User: The target is a DUF4145 domain-containing protein from Eubacteriales.

Target sequence: MVIRNKLSWNSIEEVNRDFGSCLYDLQNFKILYDKEEMPELWARYIKEGFKSYMVSFLELTKAMLYYKSIDLNIKSKNFYDHLLACEYHNLLPKNSSIVIETLRKLRNDDSHGYDIPQFEDMYELFTENEEVFVSIRNSCKK

Starting binder: QNYTPKEYQLFAKYLAVAYVEAKELGGSEEQMVKNSIQMVIETLEEIDDEDSNRVVAKLRELL

Folding the sequences together gives this model.
Amino acid sequence: MVIRNKLSWNSIEEVNRDFGSCLYDLQNFKILYDKEEMPELWARYIKEGFKSYMVSFLELTKAMLYYKSIDLNIKSKNFYDHLLACEYHNLLPKNSSIVIETLRKLRNDDSHGYDIPQFEDMYELFTENEEVFVSIRNSCKK
Amino acid sequence: QNYTPKEYQLFAKYLAVAYVEAKELGGSEEQMVKNSIQMVIETLEEIDDEDSNRVVAKLRELL
């Protein structure tokens, strides 16, 4: 499987800018969420926003890999196989493929039966693997 | 859903900060909630793009 070019980014420079902004917003959310007790209604909107940023991070990773692999003619059987190949070619940090595959699975609630992507699972993925997210973002830089 | 993914991003981005500021102003929890909504509205009105204005319209329904 070849990762298709995203519809939202026309260059690696656009990906890099938005990747930085997305990670910054995720990190700020973590700081504020850990510190502040919010009314349950606001917690819902904050959680939905965080999930949306996590989905954006996944799409930015896919766009980055598209632009960085365009001349490598990578052949893959599925998405996870593609991530491993990208890791082999040093387009992703070591051991990052499983983190991105986990994020993809959390985004795809119908691929896990009734388990809708839950804020808690995405938040745990980010907070336990924040250094991996930073490393992935830094891979977008030359 | 009531909000698009981008609208959730806009709301969440500014709500967390606005609530902290509203909490510092004090008052009842109901007043803190209303103040935080108003602060987000003011911020999004300053941005004044299509996505921000759609969020403003939805936030005014909560007031």

Advisor: All structures and changes in binding described here are computed predictions, unconfirmed by measurement.

User: With the starting binder as the template, what does A16I+S36N do?

Advisor: Predicted binding is about unchanged, although the binder sits differently. In its first helix, Ala16 rests against target Leu32, whereas Ile16 finds no lasting partner. In its second helix, Ser36 only grazes target Trp42, while Asn36 hydrogen-bonds to it and lies against target Tyr45. Loss and gain may offset each other, and the template stays.

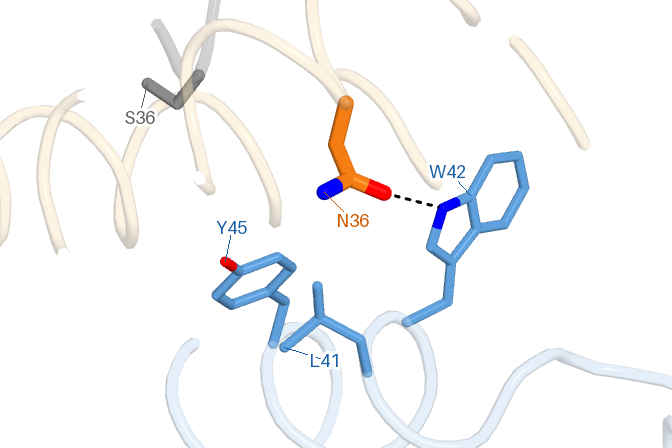
S36N near target Leu41, Trp42 and Tyr45, with the old binder laid onto the new pose, the old side chain gray, the new one orange and target residues blue. These views use one predicted model apiece and draw its polar contacts as dashes; the text counts only contacts that most of the models share.

User: What about Y19F+V20A?

Advisor: This first-helix pair is predicted to be tolerated, without benefit, and is not kept. Phe19 retains the contacts of Tyr19 with target Pro39 and Trp42 but trades Met38 for Glu36, which binder position 20 no longer holds as alanine. The tyrosine hydroxyl appears dispensable.

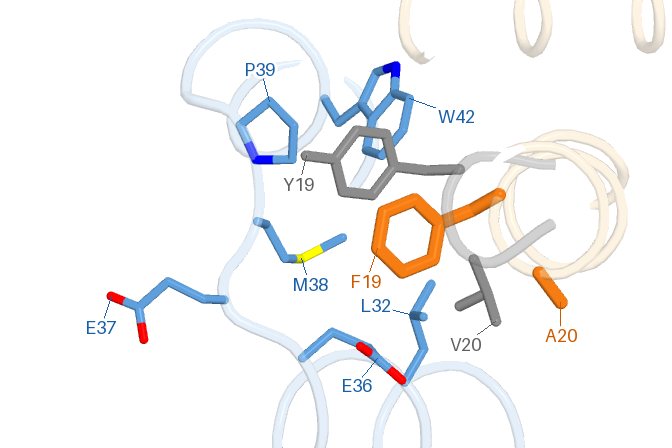
Y19F+V20A beside target Leu32, Glu36, Met38, Pro39 and Trp42.

User: How does V17P fare?

Advisor: It comes out ahead in the prediction and becomes the template. Val17 has no stable contact, while Pro17 leans on target Leu32. Meanwhile, binder Phe11, Leu15 and Ala16 lose their packing against target Trp42, Ile46 and Leu32, respectively. Proline usually strains a helix and might bend the first one usefully, but the contacts alone do not explain the gain.

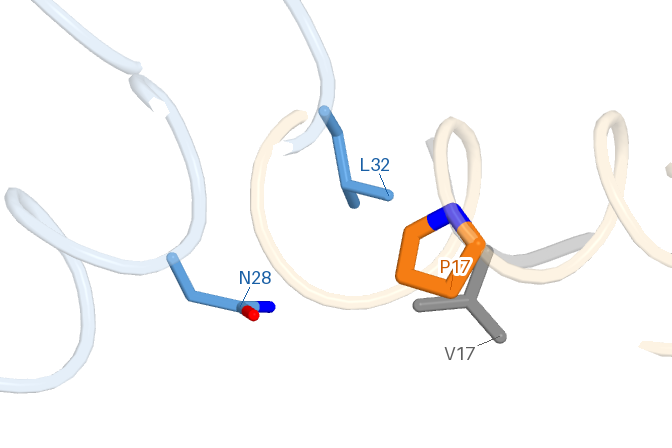
V17P with target Asn28 and Leu32.

User: And P5N+I37M?

Advisor: The predicted effect is neutral, so the template stands. Early in the first helix, position 5 hydrogen-bonds to target Ser52 through its backbone, whether it is proline or asparagine. In the second helix, Met37 takes over the nonpolar contact of Ile37 with target Trp42.

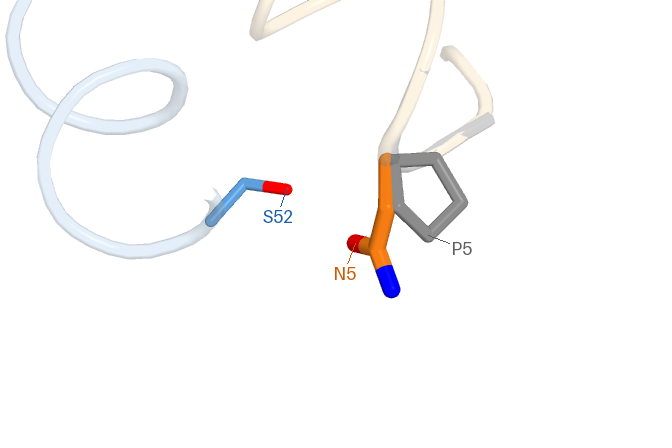
P5N next to target Ser52.

User: What happens with K13T+L15V?

Advisor: Predicted binding is sharply reduced, and the mutant is dropped. In the template's first helix, Lys13 forms a salt bridge with target Asp25, and Leu15 rests on target Trp42. The mutant cannot be placed reliably, so its contacts are unknown. Lost charge and poorer helix-forming residues are both plausible causes.

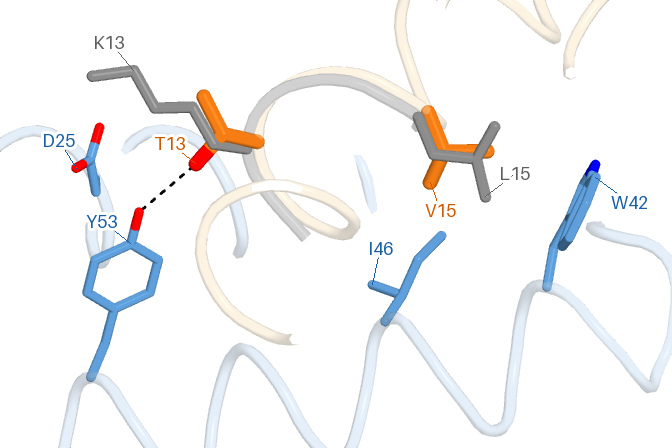
K13T+L15V with target Asp25, Trp42, Ile46 and Tyr53.

User: What does A16Q do?

Advisor: It is predicted to destabilize the complex and is not kept. Ala16 lightly brushes target Leu32, Met38 and Ile46. Gln16 reaches Leu32 fully, and some nearby contacts form, but binder Lys13, Pro17 and Leu62 lose packing against target Asp25, Leu32 and Trp42, respectively. A polar amide probably suits this greasy patch poorly.

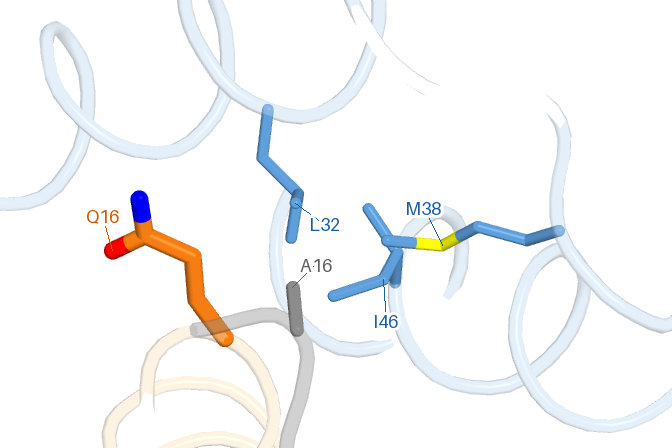
A16Q among target Leu32, Met38 and Ile46.

User: How about Q9Y?

Advisor: The predicted effect is strongly negative, so Gln9 stays. From the first helix, it hydrogen-bonds to target Ser52, Tyr53 and Ser56, using both side-chain and backbone atoms. With Tyr9, no trustworthy arrangement of the complex emerges. A bulky, rigid ring presumably cannot fit this polar network.

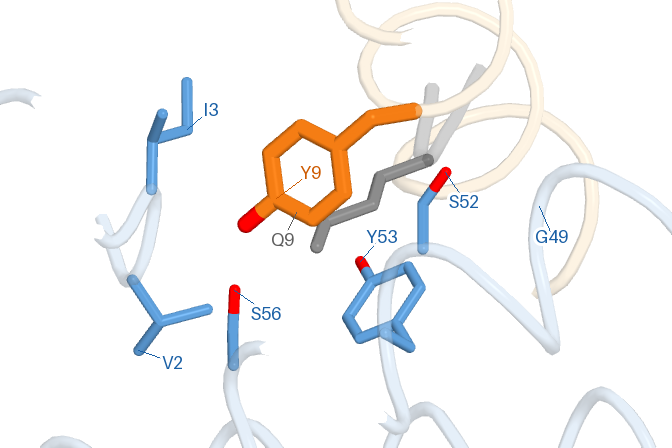
Q9Y with target Gly49, Ser52, Tyr53 and Ser56.

User: What is the result for F11L?

Advisor: Predicted binding is improved, and Leu11 joins the template. Both side chains lie against target Tyr45, so this first-helix contact needs no aromatic ring. Elsewhere, binder Ala16 regains target Leu32, and binder Ser36 forms a hydrogen bond to target Trp42. The smaller residue may let the helices settle more snugly.

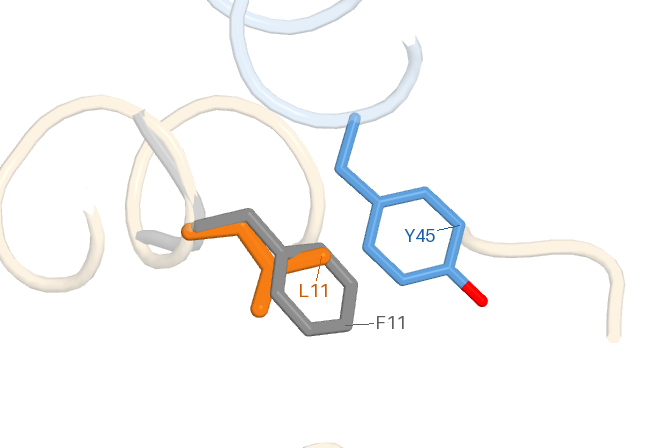
F11L beside target Tyr45.

User: And Y19W?

Advisor: This mutation is predicted to stabilize the complex and is carried forward. Trp19 keeps the tyrosine's packing against target Met38, Pro39 and Trp42 and adds a hydrogen bond to the backbone of target Glu37, though binder Val33 lets go of Pro39. The indole likely suits this target loop because it combines a broad nonpolar face with an NH donor.

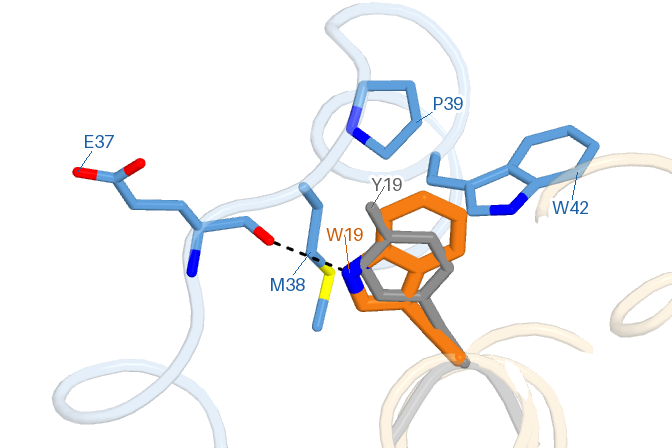
Y19W with target Glu37, Met38, Pro39 and Trp42.

User: What does K23M do?

Advisor: It comes out behind in the prediction, and the template keeps Lys23. That first-helix lysine forms a salt bridge with Glu36 in the same target loop, whereas Met23 only skims target Glu36 and Glu37. An uncharged side chain seems to offer this acidic stretch little.

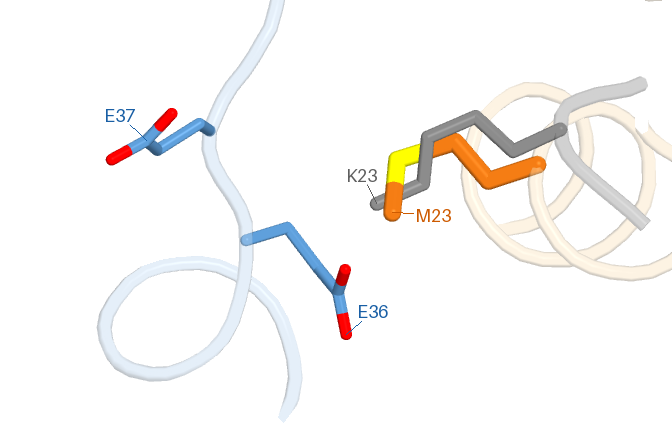
K23M near target Glu36 and Glu37.

User: How does P17R+S36I compare?

Advisor: The pair is predicted to be severely damaging and is set aside. Arg17 gives up the proline's contact with target Leu32 and hardly reaches target Tyr24 and Asp25. Ile36 touches target Trp42 but cannot make the serine's hydrogen bond. Binder Trp19 picks up target Leu32 while losing its bond to Glu37, and binder Val20 leaves target Glu36. The lost hydrogen bonds may matter, but neither mutation can be blamed alone.

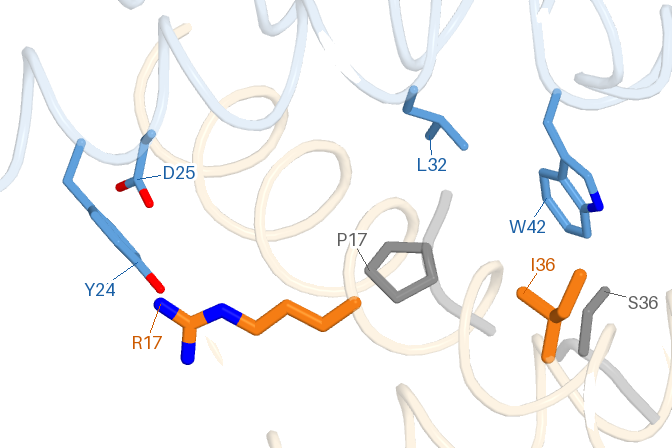
P17R+S36I with target Tyr24, Asp25, Leu32 and Trp42.

User: What about L11M+K13H?

Advisor: This mutant falls far behind in the prediction and is dropped. Met11 meets target Tyr45 as Leu11 does. His13 still touches target Asp25, but a hydrogen bond replaces the salt bridge, and binder Pro17 and Val20 lose target Leu32 and Glu36. Histidine is mostly uncharged at neutral pH, which may matter, though Met11 could contribute too.

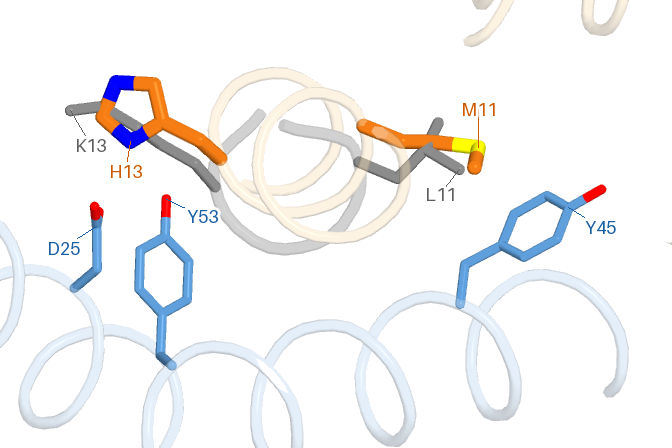
L11M+K13H with target Asp25, Tyr45 and Tyr53.

User: What comes of Q9R+L15G?

Advisor: Predicted binding stays about level, and the template is retained. Arg9, flexible and polar like glutamine, preserves side-chain hydrogen bonds to target Ser52 and Ser56, though the bonds involving backbone disappear. Gly15 gives up the leucine's packing against target Trp42 and Tyr45. Binder Leu11 and Ser36 close in on Trp42 as Val33, Ile37 and Leu62 withdraw, perhaps an even exchange.

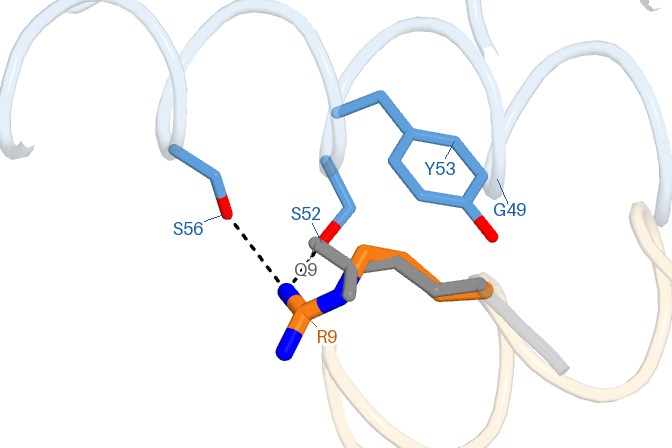
Q9R beside target Gly49, Ser52, Tyr53 and Ser56.

User: How does W19S fare?

Advisor: It is predicted to destabilize the complex greatly, so Trp19 stays. Ser19 keeps neither the packing against target Met38, Pro39 and Trp42 nor the hydrogen bond to target Glu37, and the binder shifts to a different placement. A large aromatic side chain here appears to anchor the first helix.

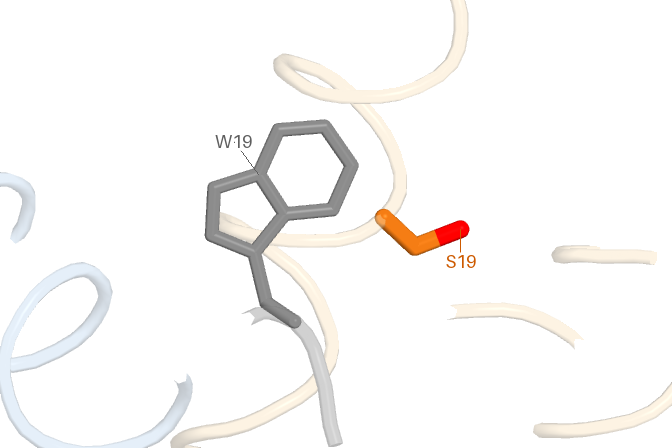
W19S, with the old binder laid onto the new pose and no target residue near enough to be drawn.

User: And P5G+L15G?

Advisor: The predicted effect is positive, making this the new template. Gly5 keeps the backbone hydrogen bond to target Ser52. Gly15 again scarcely reaches target Trp42, against which binder Leu11 and Ser36 now pack in place of Val33 and Ile37. Binder Val33 regains target Pro39, while Pro17 loses target Leu32. Glycine normally costs helix stability, and these contacts neither explain the gain clearly nor assign it to one mutation.

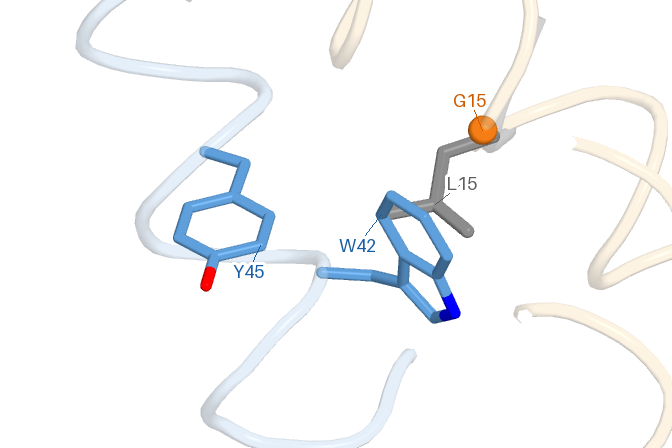
L15G near target Trp42 and Tyr45.

User: What happens with K6E+A16M?

Advisor: The pair is predicted to be advantageous, and both mutations enter the template. Early in the first helix, Lys6 only grazes target Ser52, whereas Glu6 lies against target Val2. Ala16 rests on target Ile46 alone, while Met16 also reaches target Phe29, Leu32, Tyr33 and Met38. A long, flexible, nonpolar chain probably fills this pocket better than branched isoleucine or polar glutamine, though Glu6 may share the credit.

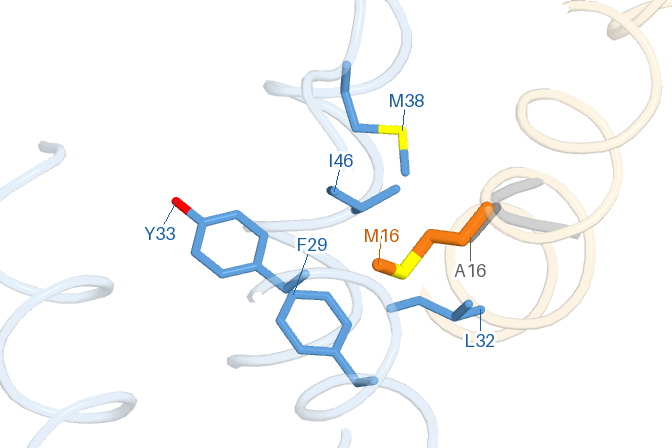
A16M among target Phe29, Leu32, Tyr33, Met38 and Ile46.

User: What about K13L?

Advisor: Predicted binding is greatly reduced, and the template keeps Lys13. Leu13 touches target Met1 instead of forming the salt bridge with target Asp25. Binder Glu6 gains contacts with target Arg4 and Asn5, and binder Asp49 pairs with that arginine, but these apparently cannot make up for the lost charge pair.

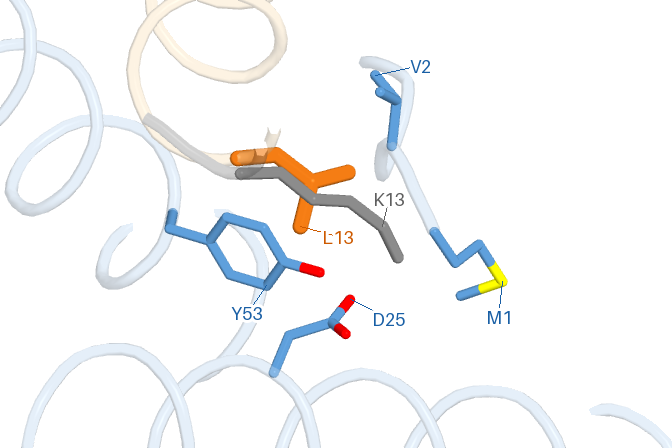
K13L with target Met1, Val2, Asp25 and Tyr53.

User: Which design is best overall?

Advisor: The template carrying P5G+K6E+F11L+L15G+A16M+V17P+Y19W comes out far ahead of the starting binder in the prediction, and its interface is modelled with confidence.

Final binder: QNYTGEEYQLLAKYGMPAWVEAKELGGSEEQMVKNSIQMVIETLEEIDDEDSNRVVAKLRELL

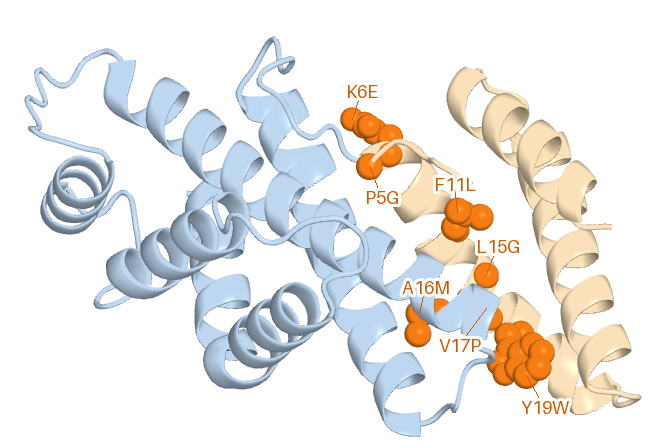
The whole final complex, with the target pale blue, the binder pale orange and the side chains that differ from the start as orange spheres.

User: What does this target want from a binder?

Advisor: The predictions favor an interface carried mainly by the binder's first helix, with a nonpolar center. There they prefer a large aromatic at position 19, ideally tryptophan, against target Met38, Pro39 and Trp42, and leucine over phenylalanine at 11 against target Tyr45. Methionine at 16, favored together with Glu6, fills the pocket around target Leu32 and Ile46.

Around that center, they favor lysines at 13 and 23 to pair with target Asp25 and Glu36, and a flexible hydrogen-bonding side chain at 9 for target Ser52 and Ser56. From the second helix, Ser36 adds a hydrogen bond to target Trp42. Binder Pro17 and the glycine pair at 5 and 15 are also preferred, for less clear reasons.

The predictions argue most strongly against removing the charge at 13, shrinking 19 to a small polar residue or placing a bulky ring at 9. They also disfavor an uncharged residue at 23, a polar amide at 16, and Arg17 combined with Ile36.